Mutating a helical minibinder against a Rathayibacter TetR-like protein

The starting design is an 84-residue minibinder of four helices, modelled against a TetR-like C-terminal domain-containing protein from Rathayibacter. The target sequence may be just one domain of that protein.

Target: MRTFGHERPAAFLLVMAPAPRTPLAAQEYRDAASERLLEITARLTGEEHALDAARTLTAWATGFIGMEINGAFTLGGDVDSAWRFGVSRVVEALRSA

Starting design: SELEELFDRIRDFLREESLEDLKELAAEIWEEYLDELAEVIGDDEQRGRSDEPLRKALRAILEEARESGDDEEVAAALISAFYI

The binder's second helix runs along a largely hydrophobic stretch that includes target Phe4, Val15, Met16, Leu37, Ile40 and Thr58. Its first and fourth helices meet the target loop around Pro23, its third lies against target Tyr29, and its tail reaches target Arg55. All structures and effects here are computed, not measured, with each effect drawn from a comparison of predicted interfaces. The parent sequence is the best design so far, from which each mutant is made.

The first mutation is alanine 57 to glutamate, where the binder's third helix rests on target Tyr29. Against the target, this mutant is predicted to perform far worse than the parent sequence. It has no reliable bound arrangement, perhaps because a long, charged side chain cannot fit where a methyl group meets the ring.

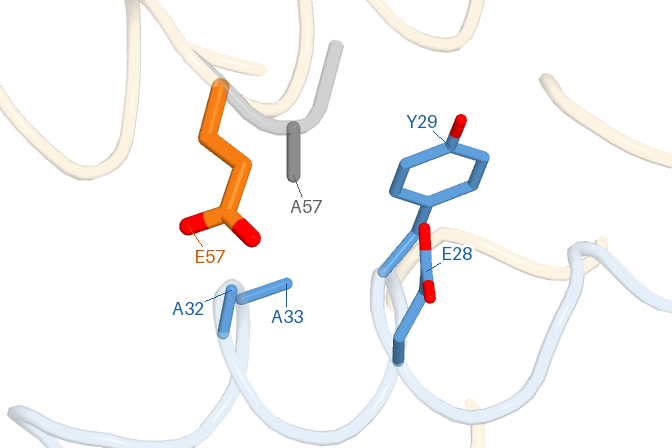
Alanine 57 to glutamate with target Glu28, Tyr29, Ala32 and Ala33, showing the old side chain in gray, the new one in orange and target residues in blue. Only one of the repeated predictions is pictured each time, with dashes for its possible hydrogen bonds; the text counts only contacts that most of the models share.

The next mutant combines tryptophan 30 to glycine, leucine 54 to isoleucine and glutamate 64 to proline. The tryptophan contacts target Met16, Leu37 and Thr58, the leucine touches target Ala33, and the glutamate packs against and hydrogen-bonds to target Tyr29. The computed call is greatly weakened binding. The complex is too uncertain to read. Losing a large ring and putting proline in a helix are both plausible causes, but neither is isolated.

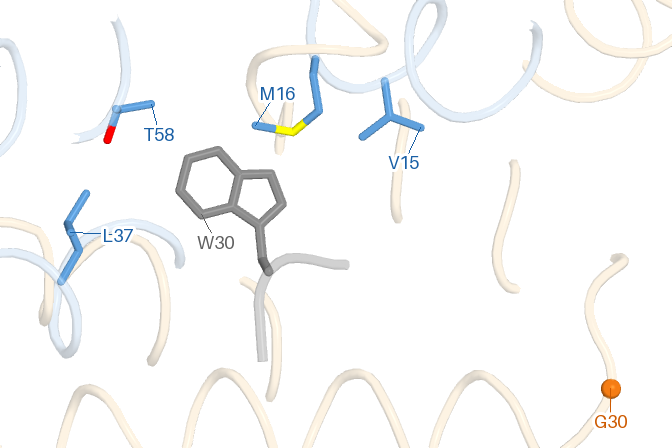
Tryptophan 30 to glycine with target Val15, Met16, Leu37 and Thr58.

Proline 53 to phenylalanine comes with alanine 60 to valine and alanine 76 to glycine. The proline grazes target Ala32 and Glu35, while the alanines sit on target Tyr29 and Pro23, respectively. Following these mutations, predicted binding is sharply reduced. No dependable placement emerges. Added bulk on the third helix or a looser fourth helix could be responsible.

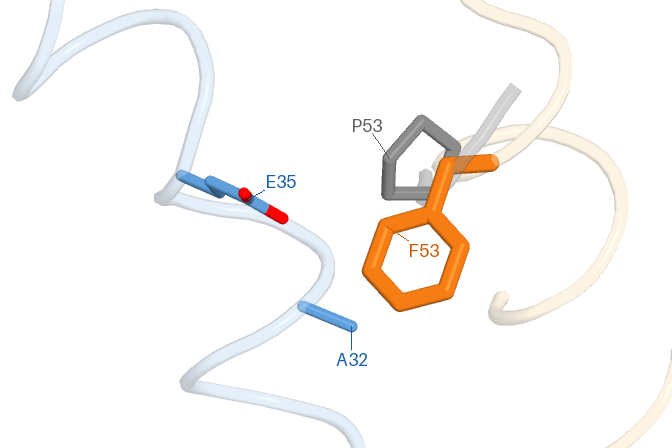
Proline 53 to phenylalanine with target Ala32 and Glu35.

Leucine 34 to glutamate changes a second-helix residue lying against target Arg36, Leu37 and Ile40. Modelled binding worsens greatly, and the binder's position becomes uncertain. Although an arginine is nearby, the cost of burying a carboxylate against leucine and isoleucine probably outweighs any attraction.

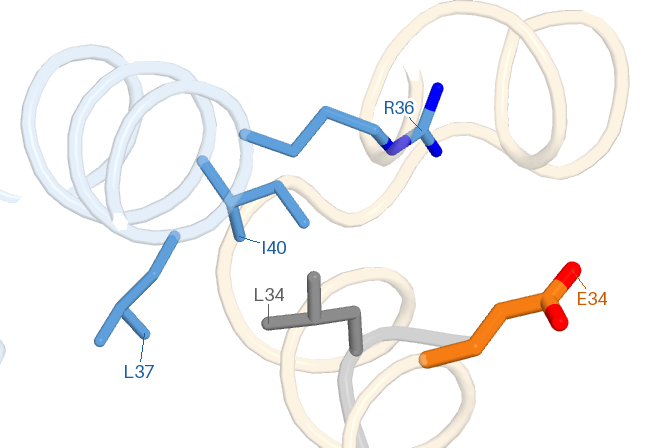
Leucine 34 to glutamate with target Arg36, Leu37 and Ile40.

Alanine 38 to valine enlarges a binder residue that only brushes target Ile40. If this mutation goes ahead, the parent sequence is expected to be much the better binder. The mutant gives no trustworthy complex. The faint original contact does not explain this, though a branched side chain might crowd the site or strain the helix.

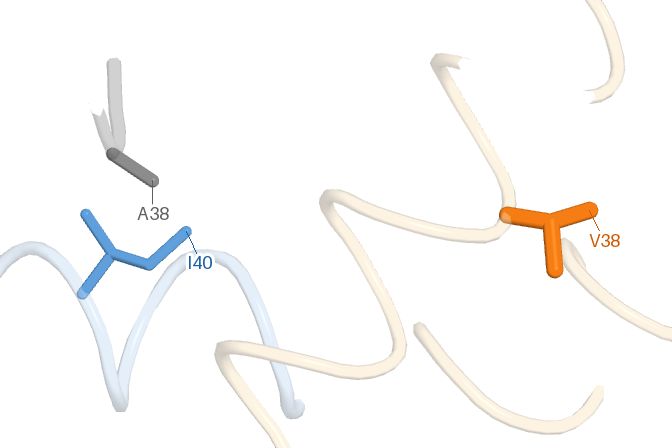
Alanine 38 to valine with target Ile40.

Isoleucine 29 to arginine alters the binder's contact with target Phe4, Val15 and Met16. The mutant is predicted to perform far worse than the parent sequence. It finds no convincing fit, probably because this greasy patch offers little to compensate a buried charge.

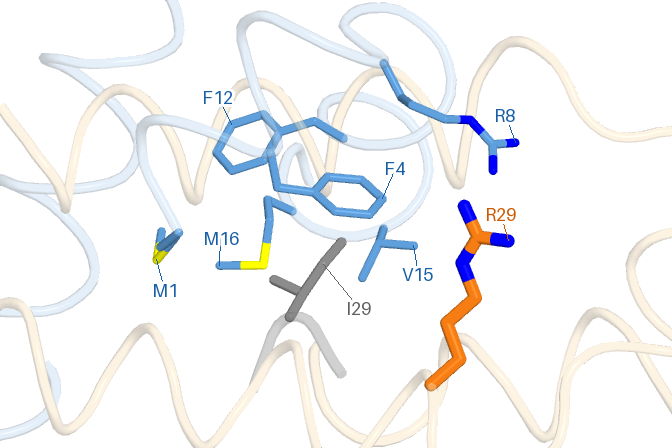
Isoleucine 29 to arginine with target Met1, Phe4, Phe12, Val15 and Met16.

Leucine 22 to arginine acts earlier in the same helix, where the leucine lightly touches target Leu14 and Val15. The predicted call is a large weakening, with no credible docking. So little contact hardly accounts for the loss, and the leucine may instead support the binder's own fold.

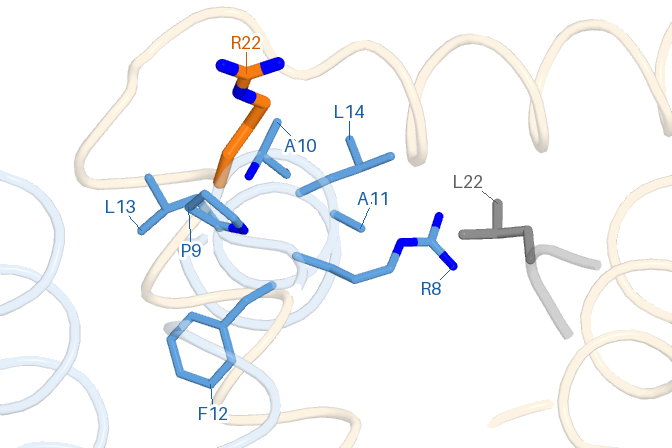
Leucine 22 to arginine with target Arg8, Ala11, Leu13 and Leu14.

Another mutant carries arginine 49 to lysine, alanine 77 to arginine and isoleucine 84 to leucine. The arginine skims target Arg36 and the alanine touches target Ala25. The isoleucine contacts target Ala54 and Arg55, with a backbone hydrogen bond to the latter. Following these mutations, predicted binding is enhanced, and this mutant becomes the parent sequence. Binder Lys49 packs against target Arg36 and hydrogen-bonds to it through its backbone, while binder Arg77 adds target Leu24. Binder Leu84 keeps the old contacts and also reaches target Leu37 and Thr58. Fuller packing likely helps, but no single mutation can take the credit.

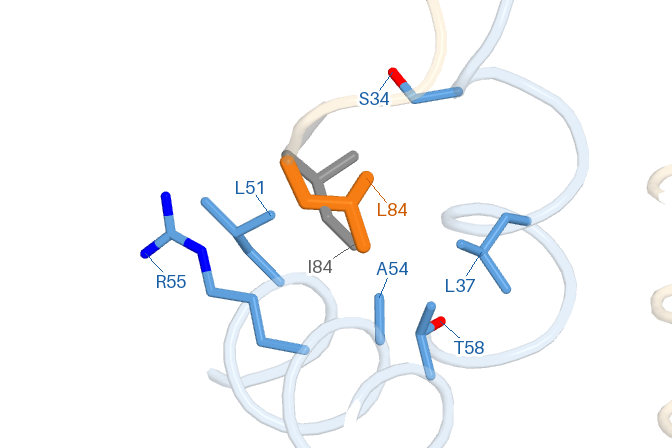
Isoleucine 84 to leucine with target Leu37, Ala54, Arg55 and Thr58.

Valine 40 to isoleucine, arginine 47 to tryptophan and tyrosine 83 to histidine come together. The valine meets target Val87 and Val91, and the arginine is just within reach of target Arg36. The tyrosine lies on target Pro18, Thr22 and Leu24, hydrogen-bonding to Thr22 and the Ala19 backbone. Computed binding worsens greatly, leaving no reliable structure of the pair. Histidine may be too short for the tyrosine's bonds, but either other mutation could also be the cause.

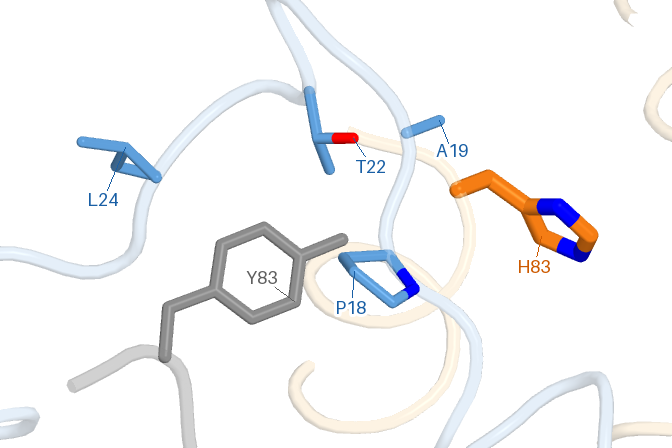
Tyrosine 83 to histidine with target Pro18, Ala19, Thr22 and Leu24.

Leucine 34 to glutamate is now made in the updated parent sequence, where the leucine still contacts target Arg36, Leu37 and Ile40. With this mutation, the parent sequence is expected to remain by far the better binder. The placement is again uncertain, consistent with a site that needs a nonpolar side chain.

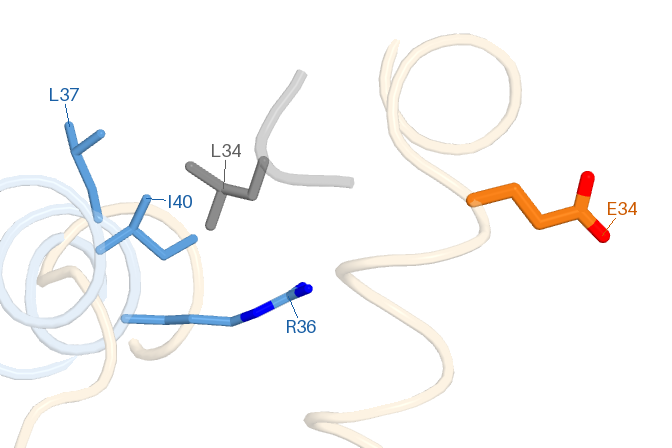
Leucine 34 to glutamate with target Arg36, Leu37 and Ile40.

Leucine 34 to valine changes the same contact, alongside glutamate 64 to glutamine and alanine 76 to asparagine. The glutamate hydrogen-bonds to target Tyr29, and the alanine rests on target Pro23. This mutant is predicted to perform far worse than the parent sequence. Binder Val34 retains target Arg36 and Leu37 but loses Ile40. Binder Gln64 keeps the hydrogen bond and packs on the tyrosine, and Asn76 bonds to the target Pro23 backbone. Elsewhere, binder Asp35 gains a salt bridge to target Arg36, while binder Pro53 and Arg77 lose target Glu35 and Leu24, respectively. The new polar contacts may not repay the lost packing, though the mutations cannot be separated.

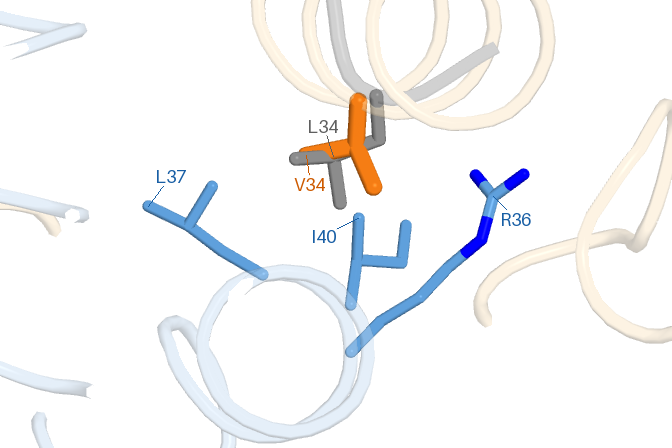
Leucine 34 to valine with target Arg36, Leu37 and Ile40.

Phenylalanine 13 to leucine replaces a first-helix ring that lies on target Leu14. The computed call is weakened binding. The new leucine still touches that residue, and binder Ile10 joins it, but binder Arg77 loses target Leu24. These shifts give no clear explanation, although the broader ring may cover the target leucine better.

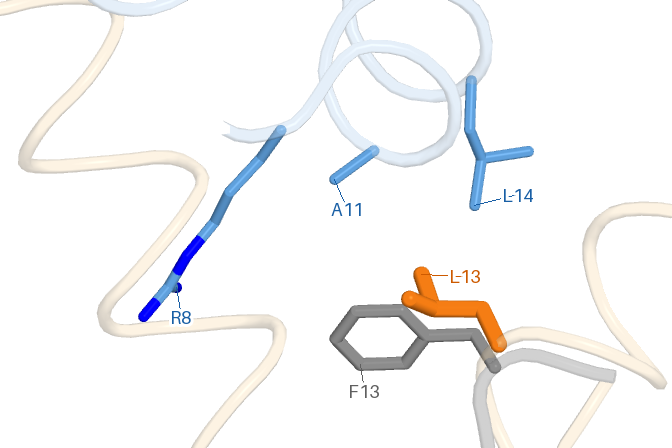
Phenylalanine 13 to leucine with target Arg8, Ala11 and Leu14.

Glutamine 46 to methionine changes a binder loop residue that touches target Ile40 and hydrogen-bonds to target Arg36 through both side chain and backbone. Following this mutation, predicted binding is enhanced, and the methionine is carried forward. It packs along target Arg36, Glu39, Ile40 and Arg43. Binder Arg77 gains target Pro23, while binder Lys49 loses its backbone bond. Charged residues have nonpolar stems, and covering these seems to be worth more than the glutamine's exposed hydrogen bonds.

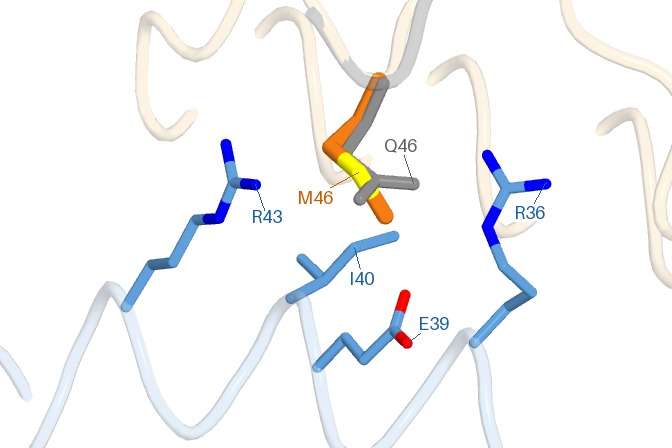
Glutamine 46 to methionine with target Arg36, Glu39, Ile40 and Arg43.

Alanine 60 to glycine removes a binder methyl group that sits on target Tyr29. Modelled binding holds about level, and the parent sequence keeps its alanine. The glycine makes only glancing contact with the ring, suggesting that the methyl adds little.

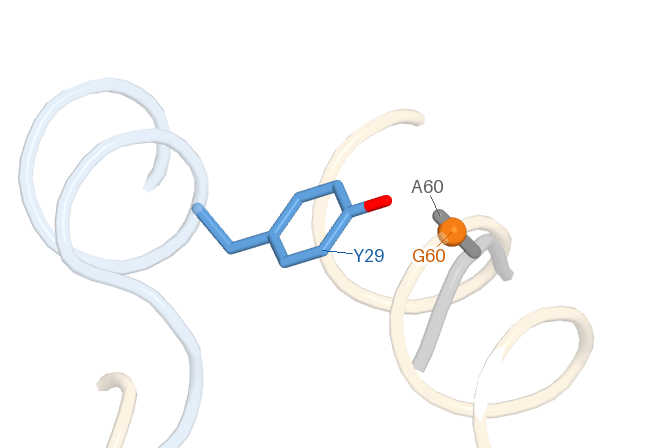
Alanine 60 to glycine with target Tyr29.

Isoleucine 29 to leucine reshapes the binder side chain facing target Phe4, Val15 and Met16. If this mutation goes ahead, the parent sequence is expected to be outperformed, so the mutant takes its place. The leucine keeps those contacts and adds target Met1 and Phe12. Branching farther from the backbone probably fills the patch better while keeping the nonpolar character that arginine lacks.

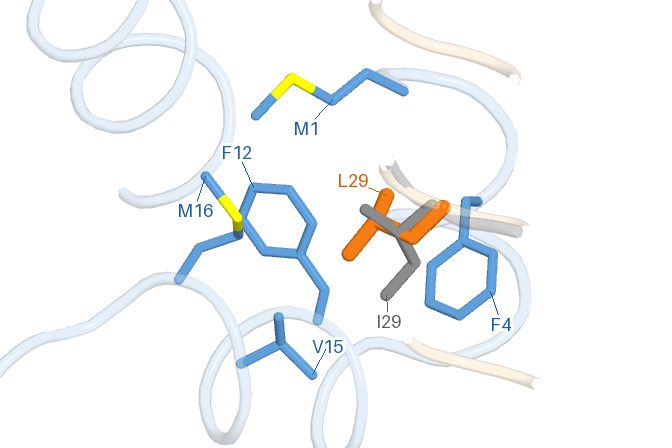
Isoleucine 29 to leucine with target Met1, Phe4, Phe12, Val15 and Met16.

Glutamate 20 to aspartate joins tryptophan 30 to methionine and tyrosine 83 to leucine. The glutamate has no consistent target contact, and the tryptophan spans target Met16, Leu37 and Thr58. The tyrosine packs on target Pro18 and Thr22 and hydrogen-bonds to Thr22 and the Ala19 backbone. The mutant is predicted to perform worse than the parent sequence. Neither binder Asp20 nor Met30 holds a lasting contact, and Leu83 retains only target Pro18. Other contacts shift, with binder Arg9 gaining a bond to the target Ala17 backbone. Losing the aromatic side chains is the likely cost, though their shares are unknown.

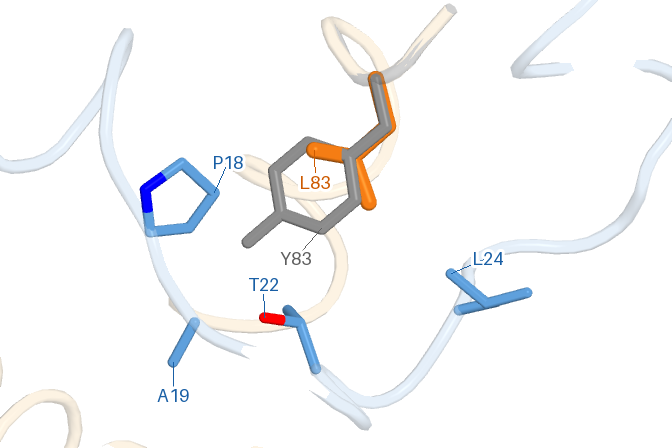
Tyrosine 83 to leucine with target Pro18, Ala19, Thr22 and Leu24.

Leucine 3 to methionine is combined with phenylalanine 7 to valine and glutamate 32 to glutamine. The leucine touches target Arg21, the phenylalanine covers target Pro23, and the glutamate packs against target Met1 and bonds to its backbone. The predicted call is weakened binding. Binder Met3 moves to target Thr22, Val7 loses regular contact, and Gln32 only grazes target Met1 and Phe4. Binder Tyr83 picks up target Leu24. A looser hold on the loop, the target's amino terminus or both may explain the result.

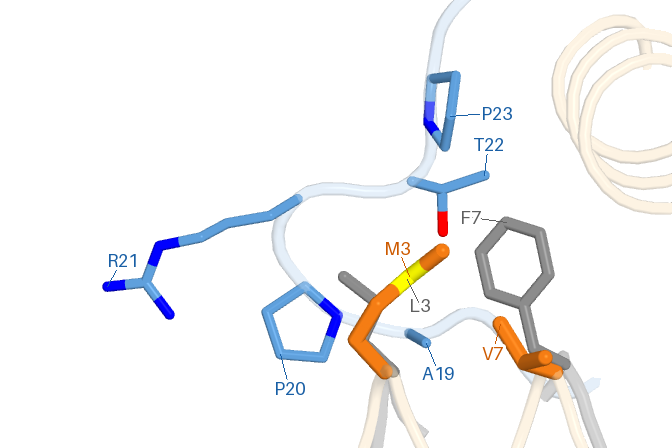
Leucine 3 to methionine and phenylalanine 7 to valine with target Pro20, Arg21, Thr22 and Pro23.

Arginine 47 to tryptophan, on its own, changes a binder loop residue with no persistent target contact. Following this mutation, predicted binding is sharply reduced, and no dependable complex forms in the model. Contacts do not explain it, though a bulky ring might disturb the loop. This mutation could also have been enough to undermine the earlier combination containing it.

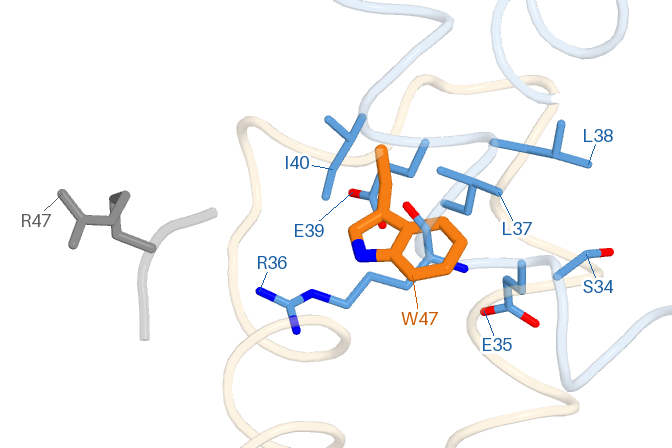
Arginine 47 to tryptophan with target Glu35, Arg36, Glu39 and Ile40.

The best design overall carries isoleucine 29 to leucine, glutamine 46 to methionine, arginine 49 to lysine, alanine 77 to arginine and isoleucine 84 to leucine. It is predicted to bind far better than the starting design, with a confidently modelled interface.

Final design: SELEELFDRIRDFLREESLEDLKELAAELWEEYLDELAEVIGDDEMRGKSDEPLRKALRAILEEARESGDDEEVAARLISAFYL

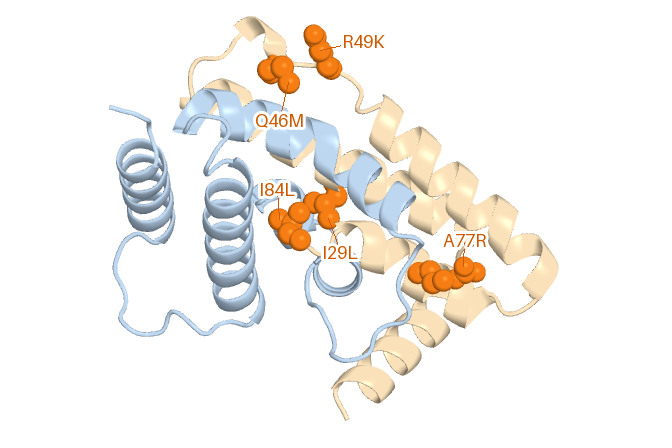
The whole final complex, with the target in pale blue, the binder in pale orange and side chains that differ from the start as orange spheres.

For this target, the predictions favor well-fitted nonpolar side chains along the binder's second helix. Leucine suits binder position 29, against target Phe4, Phe12, Val15 and Met16, and position 34, against target Leu37 and Ile40. Methionine suits binder position 46, across target Ile40 and the neighboring charged stems. Binder Lys49, Arg77 and Leu84 are favored as a set.

The predictions also favor keeping binder Phe13 over target Leu14 and a small residue at position 57 against target Tyr29, while position 60 tolerates glycine. Binder Phe7, Trp30, Glu32 and Tyr83 appear worth retaining, although they are only ever changed in combinations. The mutations to avoid put arginine at binder position 22 or 29, glutamate at 34 or 57, valine at 38 or tryptophan at 47. Several of these sites have little or no contact with the target, so sparse contact does not mean that a position is free to change.